A helix-borne methionine offered its flexible, nonpolar side chain at this site on a HIT family protein from Clostridia, the target of an 81-residue minibinder.

Target sequence (possibly a single domain): MNCKYCQKRDYLLENEFAYAKFDTNPTTPGHMLIVPKRHVTDYNYLTEQEKEAMHQLVDMSKDALAGIYNPSDYNLSMNVCEANGQAEHLYFNLIPKYVEAENTNTEIA

Starting binder: SNKFNFDPKGYKRFIFPYDEKLGVRVVALVSGDQALIFIGADEEISEKEQEKIAEEVVEKLYKEYGIKIKNVEIHFPLLPQ

Backbone model:
Amino acid sequence: MNCKYCQKRDYLLENEFAYAKFDTNPTTPGHMLIVPKRHVTDYNYLTEQEKEAMHQLVDMSKDALAGIYNPSDYNLSMNVCEANGQAEHLYFNLIPKYVEAENTNTEIA
Amino acid sequence: SNKFNFDPKGYKRFIFPYDEKLGVRVVALVSGDQALIFIGADEEISEKEQEKIAEEVVEKLYKEYGIKIKNVEIHFPLLPQ
Repeated sequence: MNCKYCQKRDYLLENEFAYAKFDTNPTTPGHMLIVPKRHVTDYNYLTEQEKEAMHQLVDMSKDALAGIYNPSDYNLSMNVCEANGQAEHLYFNLIPKYVEAENTNTEIA
Repeated sequence: SNKFNFDPKGYKRFIFPYDEKLGVRVVALVSGDQALIFIGADEEISEKEQEKIAEEVVEKLYKEYGIKIKNVEIHFPLLPQ
């Protein structure tokens, strides 16, 4: 199977069932992928142990990102199978959110 | 190969203030005598500089918290351009 996510390359964190890496094309600074080691294509096929392992890495990634990027919040999502672009290996997207710097031409309605 | 055996279930987070001189922020995740050190920088820095920063972190962990680190893994996340 020629799945790029089955091969742990350039990862930062791992545990028994999952690993975490930075996205090479990040949506925001610090965008991370949380990837199960097993080739799973649907969230409902994850074992409970795999789900726990992935969420453990989400928490650990947030701890690392907080001190580096100081984000205001996070978006957590997963890839979905769509027409034409069927996802073959499930992963979570952990995407930091940032509050824009306040400026003088703001929201006074 | 992975010769670093960090326990992801029981760690403490240490945040080091932004260093304006070096342009870096540092977070250490520590479990026992092992540390994962994340260095966030405004620009790329050499491996030699990364190692120097990690040594300073290890020294601060000892002096300020009494924690002796025996194994370090350095992560230098590349920032988007």

That methionine, Met60, lay against binder Phe6, Pro8, Tyr11 and Leu29, while the binder's strands also covered target Leu12, Leu13 and Ile68. All structures and binding effects described here were computed, not measured. Each candidate was built on and compared with the parent, the best design up to then.

## Candidate 1: R25N

Relative to the parent, R25N gave an equivalent predicted binder. Arg25, on the binder's second strand, had rested on target Ile68 and hydrogen-bonded to its backbone. The candidate's pose was uncertain, leaving the shorter asparagine's contacts unknown.

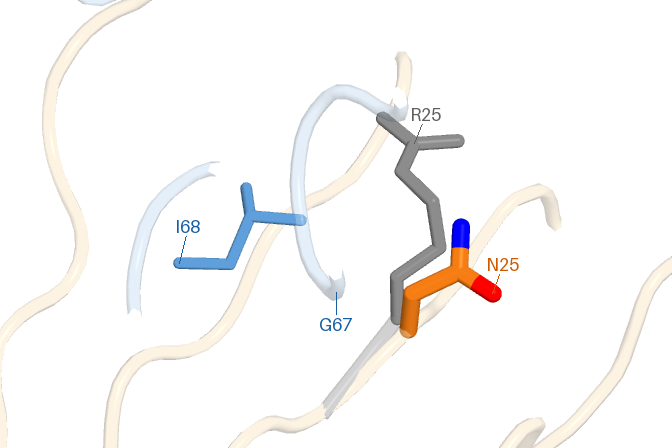
R25N near target Gly67 and Ile68, with the old side chain gray, the new one orange and target residues blue. Each close-up shows one of several predicted models, with close polar atoms joined by dashes; only those that persist from model to model count as bonds in the text.

## Candidate 2: N2L and L78F

N2L with L78F appeared inconsequential for predicted binding. In the binder's loops, Asn2 had lacked a stable contact and Leu78 had only grazed target Tyr69. The replacements could not be placed reliably.

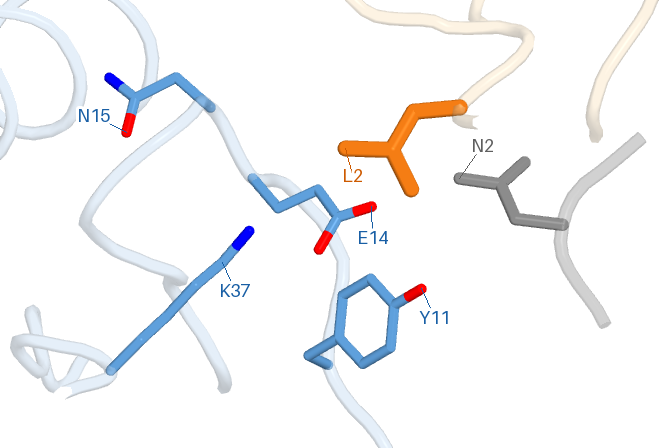
N2L, overlaid on the parent's pose, near target Tyr11, Glu14, Asn15 and Lys37.

## Candidate 3: P8F

In a word, the prediction for P8F was neutral. The binder's loop proline had touched target Gln56 and Met60. Phenylalanine kept Met60 but traded Gln56 for Glu14 and Asn15, polar neighbors to which its ring could offer no conventional hydrogen bond.

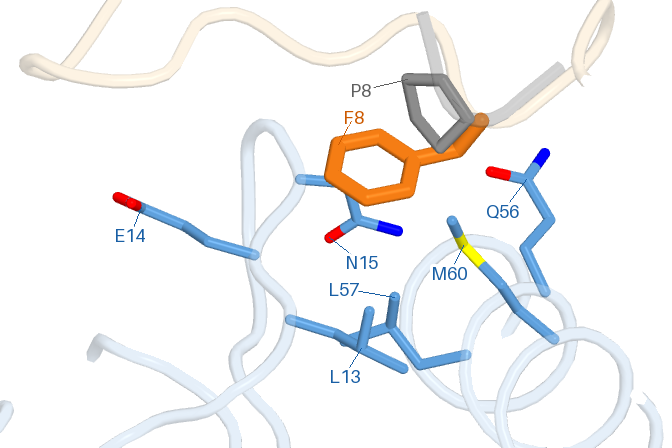
P8F with target Leu13, Glu14, Asn15, Gln56, Leu57 and Met60.

## Candidate 4: P80D

P80D was predicted to leave binding essentially unchanged. Aspartate gave up the binder tail's contact with target Pro29, while binder Pro8 picked up target Asn15. The tail contact seemed dispensable.

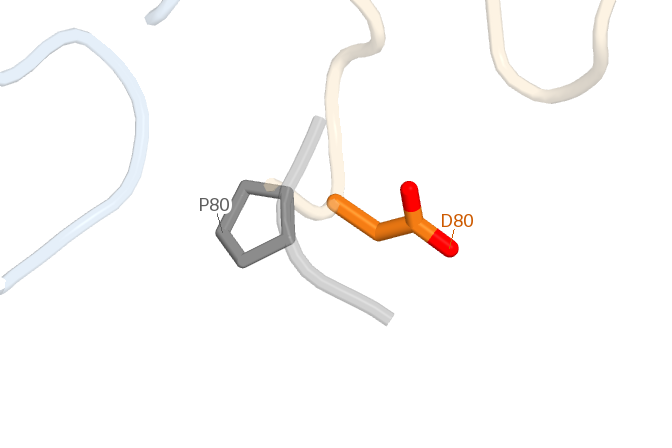
P80D, with the parent overlaid on the new pose and no target residue close enough to draw.

## Candidate 5: L36M and H75D

L36M and H75D together produced a comparable predicted binder. On the binder's third strand, Met36 settled against target Leu13, which leucine had only brushed. On the fourth, Asp75 still touched target Leu12 but lost histidine's hydrogen bond to its backbone. Binder Phe4 also reached target Glu14 and Asn15, so gains and losses may have cancelled.

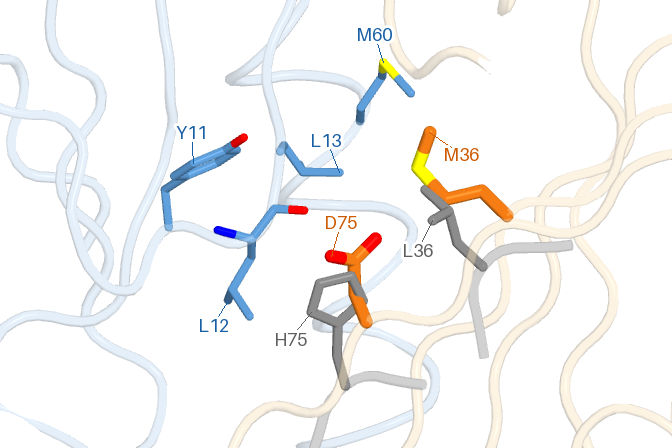
L36M and H75D with target Tyr11, Leu12, Leu13 and Met60.

## Candidate 6: Y11P

Y11P appeared detrimental to predicted binding. Binder Tyr11 had lain against target Met60 and Asp63 and hydrogen-bonded to the aspartate. No reliable pose emerged, but proline has neither the aromatic surface nor the hydroxyl, and may also have distorted the loop.

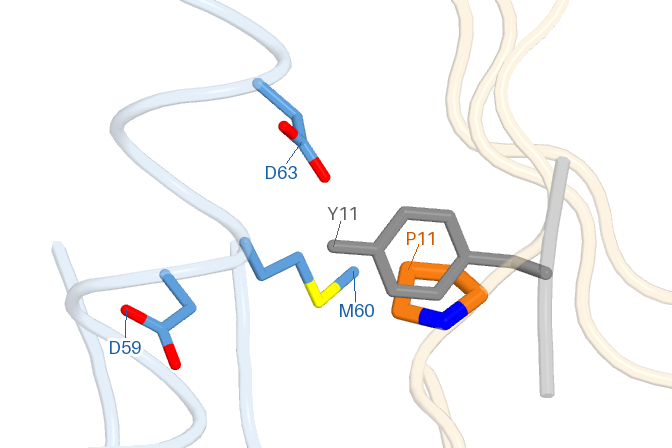
Y11P near target Asp59, Met60 and Asp63.

## Candidate 7: P8T

The computed verdict on P8T was better, and it became the parent. Threonine retained proline's contact with target Met60, added packing against Asn15 and Leu57, and hydrogen-bonded to Asn15 and Gln56. Having both a methyl and a hydroxyl, it probably suited this partly polar spot better than proline or phenylalanine.

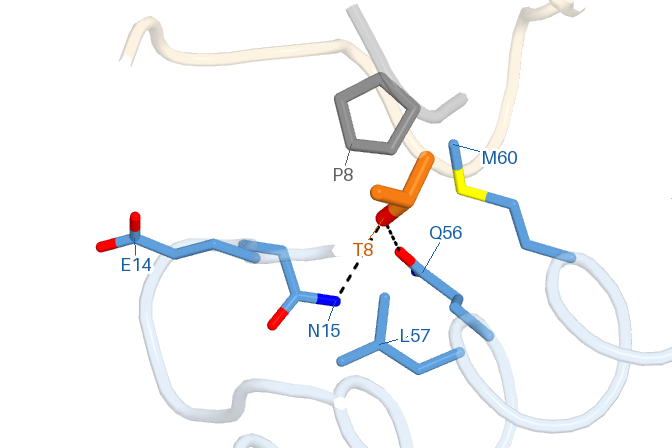
P8T with target Glu14, Asn15, Gln56, Leu57 and Met60.

## Candidate 8: H75K

H75K was predicted to improve on the parent and was carried forward. Like histidine, lysine lay against target Leu12 and hydrogen-bonded to its backbone, as an amine can and a charged aspartate cannot. Binder Ile15 and Arg25 gained packing against target Gly67 and Ile68, respectively, while binder Pro80 left target Tyr69. The unchanged local contacts did not explain the improvement, though these shifts may have contributed.

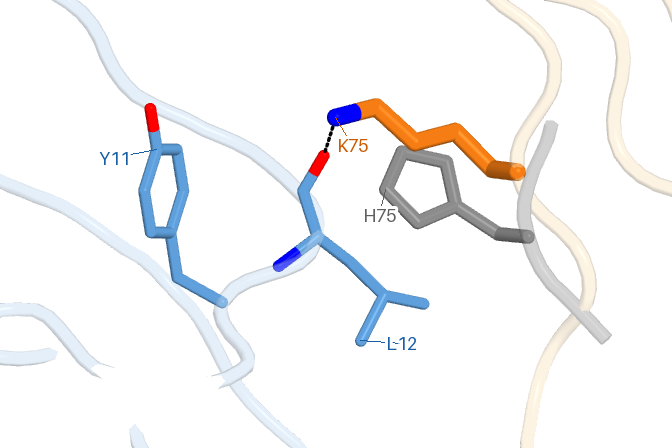
H75K with target Tyr11 and Leu12.

## Candidate 9: F4I

F4I yielded a binder modelled as about equal to the parent. Neither hydrophobic side chain at this binder loop position held a lasting contact with the target.

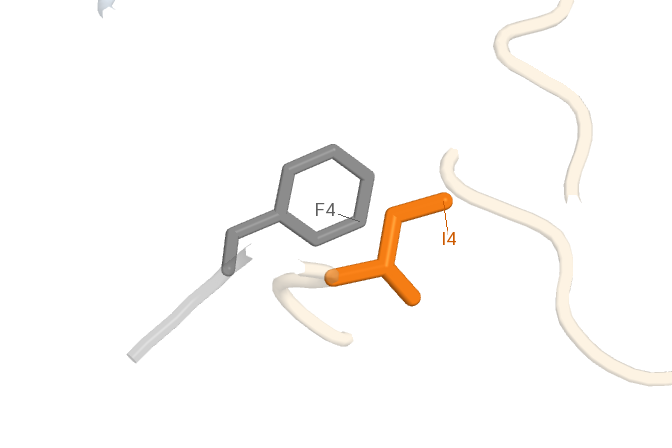
F4I, with no target residue close enough to draw.

## Candidate 10: V26D and F38P

V26D with F38P appeared severely detrimental to predicted binding, and the pose was uncertain. Binder Val26 had only skimmed target Ile68, but Phe38 had covered Leu12, Leu13 and Ala64. Proline removed that ring and a strand's backbone hydrogen-bond donor, while aspartate put a charge in the adjacent strand. Either could have done the damage.

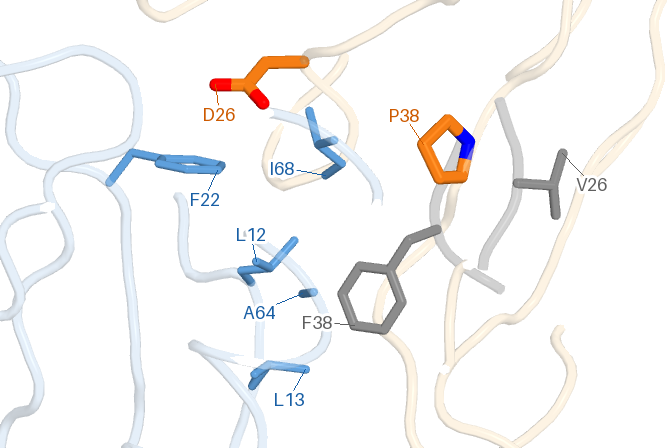
V26D and F38P near target Leu12, Leu13, Phe22, Ala64 and Ile68.

## Candidate 11: G40M

For G40M, the prediction was far worse. Gly40, on the binder's third strand, had scarcely met target Ile68. Methionine pressed against Ile68 and Tyr69, and binder Leu79 gained target Phe22. The added contacts did not explain the loss; perhaps the bulk kept the sheet from seating properly.

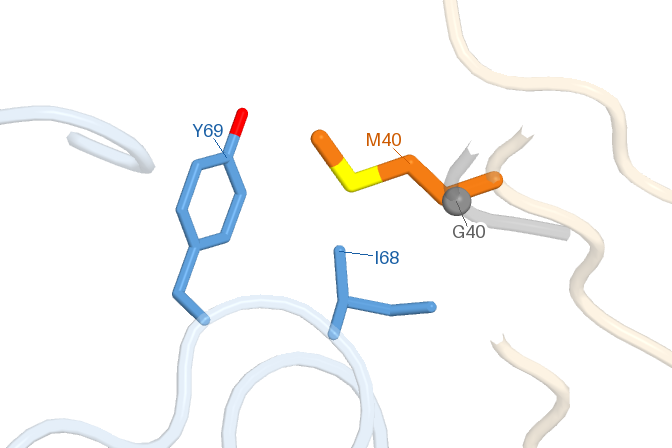
G40M with target Ile68 and Tyr69.

## Candidate 12: K9Q and I39H

K9Q and I39H together were predicted to weaken binding. Binder Lys9 had formed a salt bridge with target Glu52 and touched Gln56. Glutamine hydrogen-bonded to Gln56 but lost the bridge. Binder residue 39 remained marginal to target Ile68, and binder Phe4 gained target Glu14. The lost charge pair was a plausible cause, as was a polar histidine in the third strand.

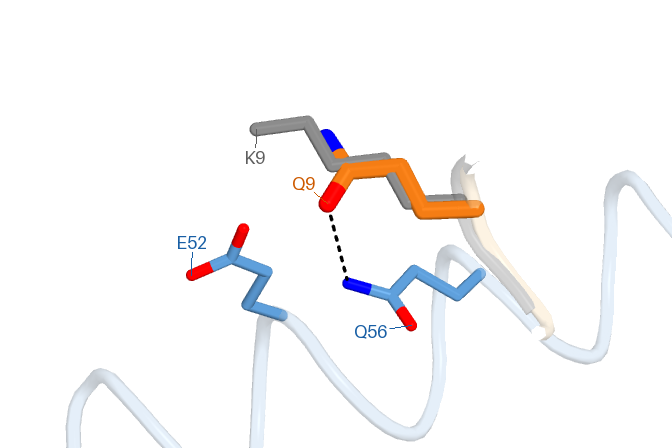
K9Q with target Glu52 and Gln56.

## Candidate 13: T8E and R13K

Relative to the parent, T8E with R13K gave a much poorer predicted binder. Glutamate lost all of Thr8's contacts, including the hydrogen bonds to target Asn15 and Gln56, and binder Tyr11 lost a hydrogen bond to the backbone of target Met60. Binder Lys13 preserved arginine's salt bridge with target Asp63. Suspicion therefore fell on the long, charged glutamate, although it was not tested alone.

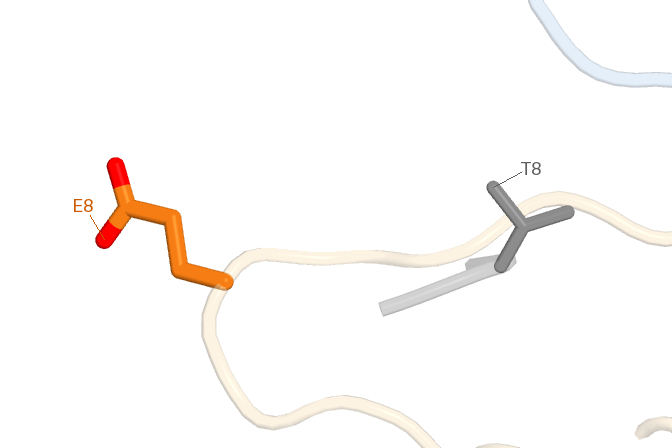
T8E, with the parent overlaid on the new pose and no target residue close enough to draw.

## Candidate 14: S1D and L36I

S1D with L36I appeared to make little difference to predicted binding. The binder's first residue lost a glancing contact with target Glu14, and Ile36, like leucine, only brushed target Leu13 and Met60. Binder Pro80 gained target Pro29 and Tyr69 without evident benefit.

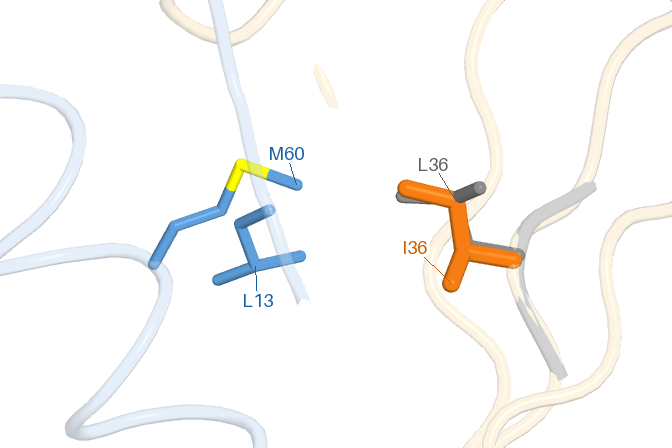
L36I with target Leu13 and Met60.

## Candidate 15: V26T and L79P

Summed up, the prediction for V26T with L79P was better, and both entered the parent. Binder Thr26 grazed target Ile68 as the similarly shaped valine had, while Pro79 made less contact with target Tyr69 than leucine. The contacts offered no explanation, though proline might have stiffened the binder's tail.

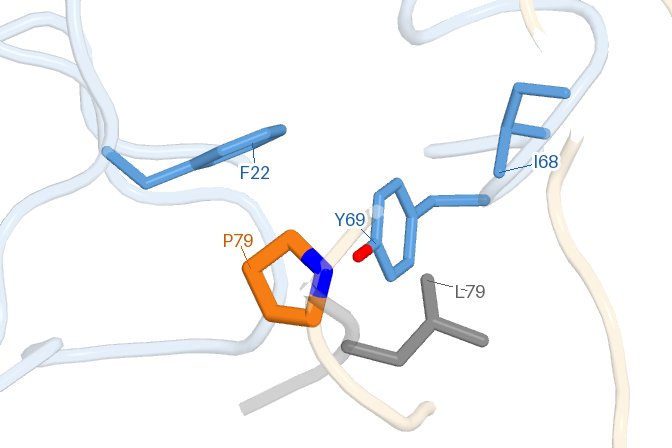
L79P with target Phe22, Ile68 and Tyr69.

## Candidate 16: N2Q and P77I

N2Q and P77I were together predicted to strengthen binding, and both were kept. Binder Gln2 lay against target Glu14, which asparagine had hardly reached. Pro77, on the binder's fourth strand, had no stable contact in the parent, whereas isoleucine nestled among target Leu12, Phe22, Ile68 and Tyr69. Filling that hydrophobic patch seemed the likelier source of the gain, though the mutations were not separated.

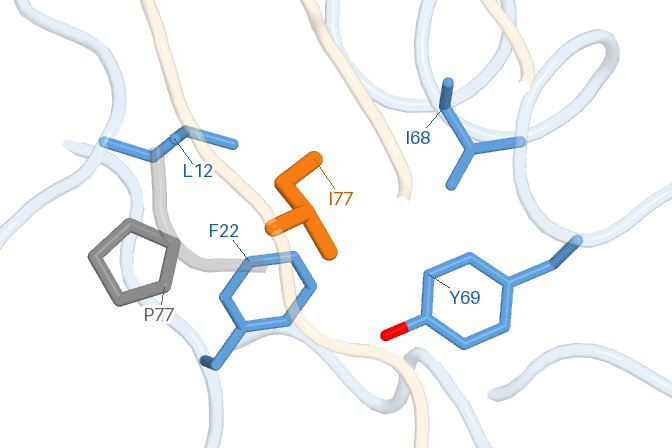
P77I with target Leu12, Phe22, Ile68 and Tyr69.

## The final design

Candidate 16 was the best overall, carrying N2Q, P8T, V26T, H75K, P77I and L79P. It was predicted to bind far better than the starting design, with a confidently modelled interface.

Final binder: SQKFNFDTKGYKRFIFPYDEKLGVRTVALVSGDQALIFIGADEEISEKEQEKIAEEVVEKLYKEYGIKIKNVEIKFILPPQ

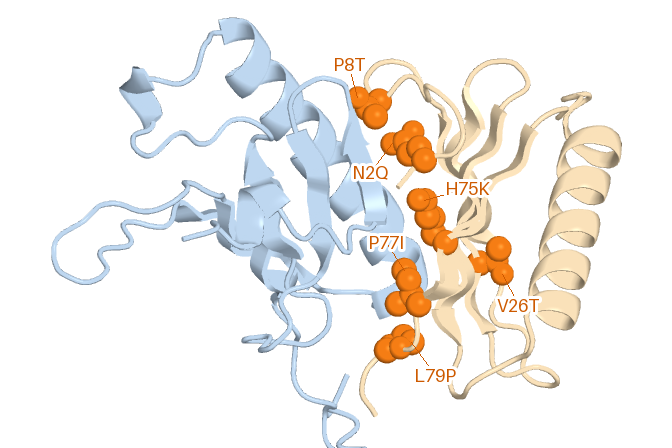
The final complex, with the target pale blue, the binder pale orange and side chains that differ from the start as orange spheres.

## What the target wanted

The predictions favored hydrophobic cover on two neighboring surfaces. Binder Phe6, Tyr11, Leu29 and Leu36 surrounded target Met60, while binder Val27, Phe38 and Ile77 covered the patch around target Leu12 and Ile68.

At the polar margins, they favored a small hydrogen-bonding threonine at binder position 8 for target Asn15 and Gln56, and lysine at 75 for the backbone of target Leu12. The best design also kept Tyr11 and a positive charge at 13 facing target Asp63, along with Lys9 beside target Gln56. Binder positions 4 and 80 tolerated the changes tried.

The predictions argued against proline at binder position 11 and the bulk of methionine in place of Gly40. Glutamate at 8, glutamine at 9, lysine at 13, aspartate at 26, proline at 38 and histidine at 39 were disfavored only in pairs, with the most suspicion on losing Thr8 or Phe38.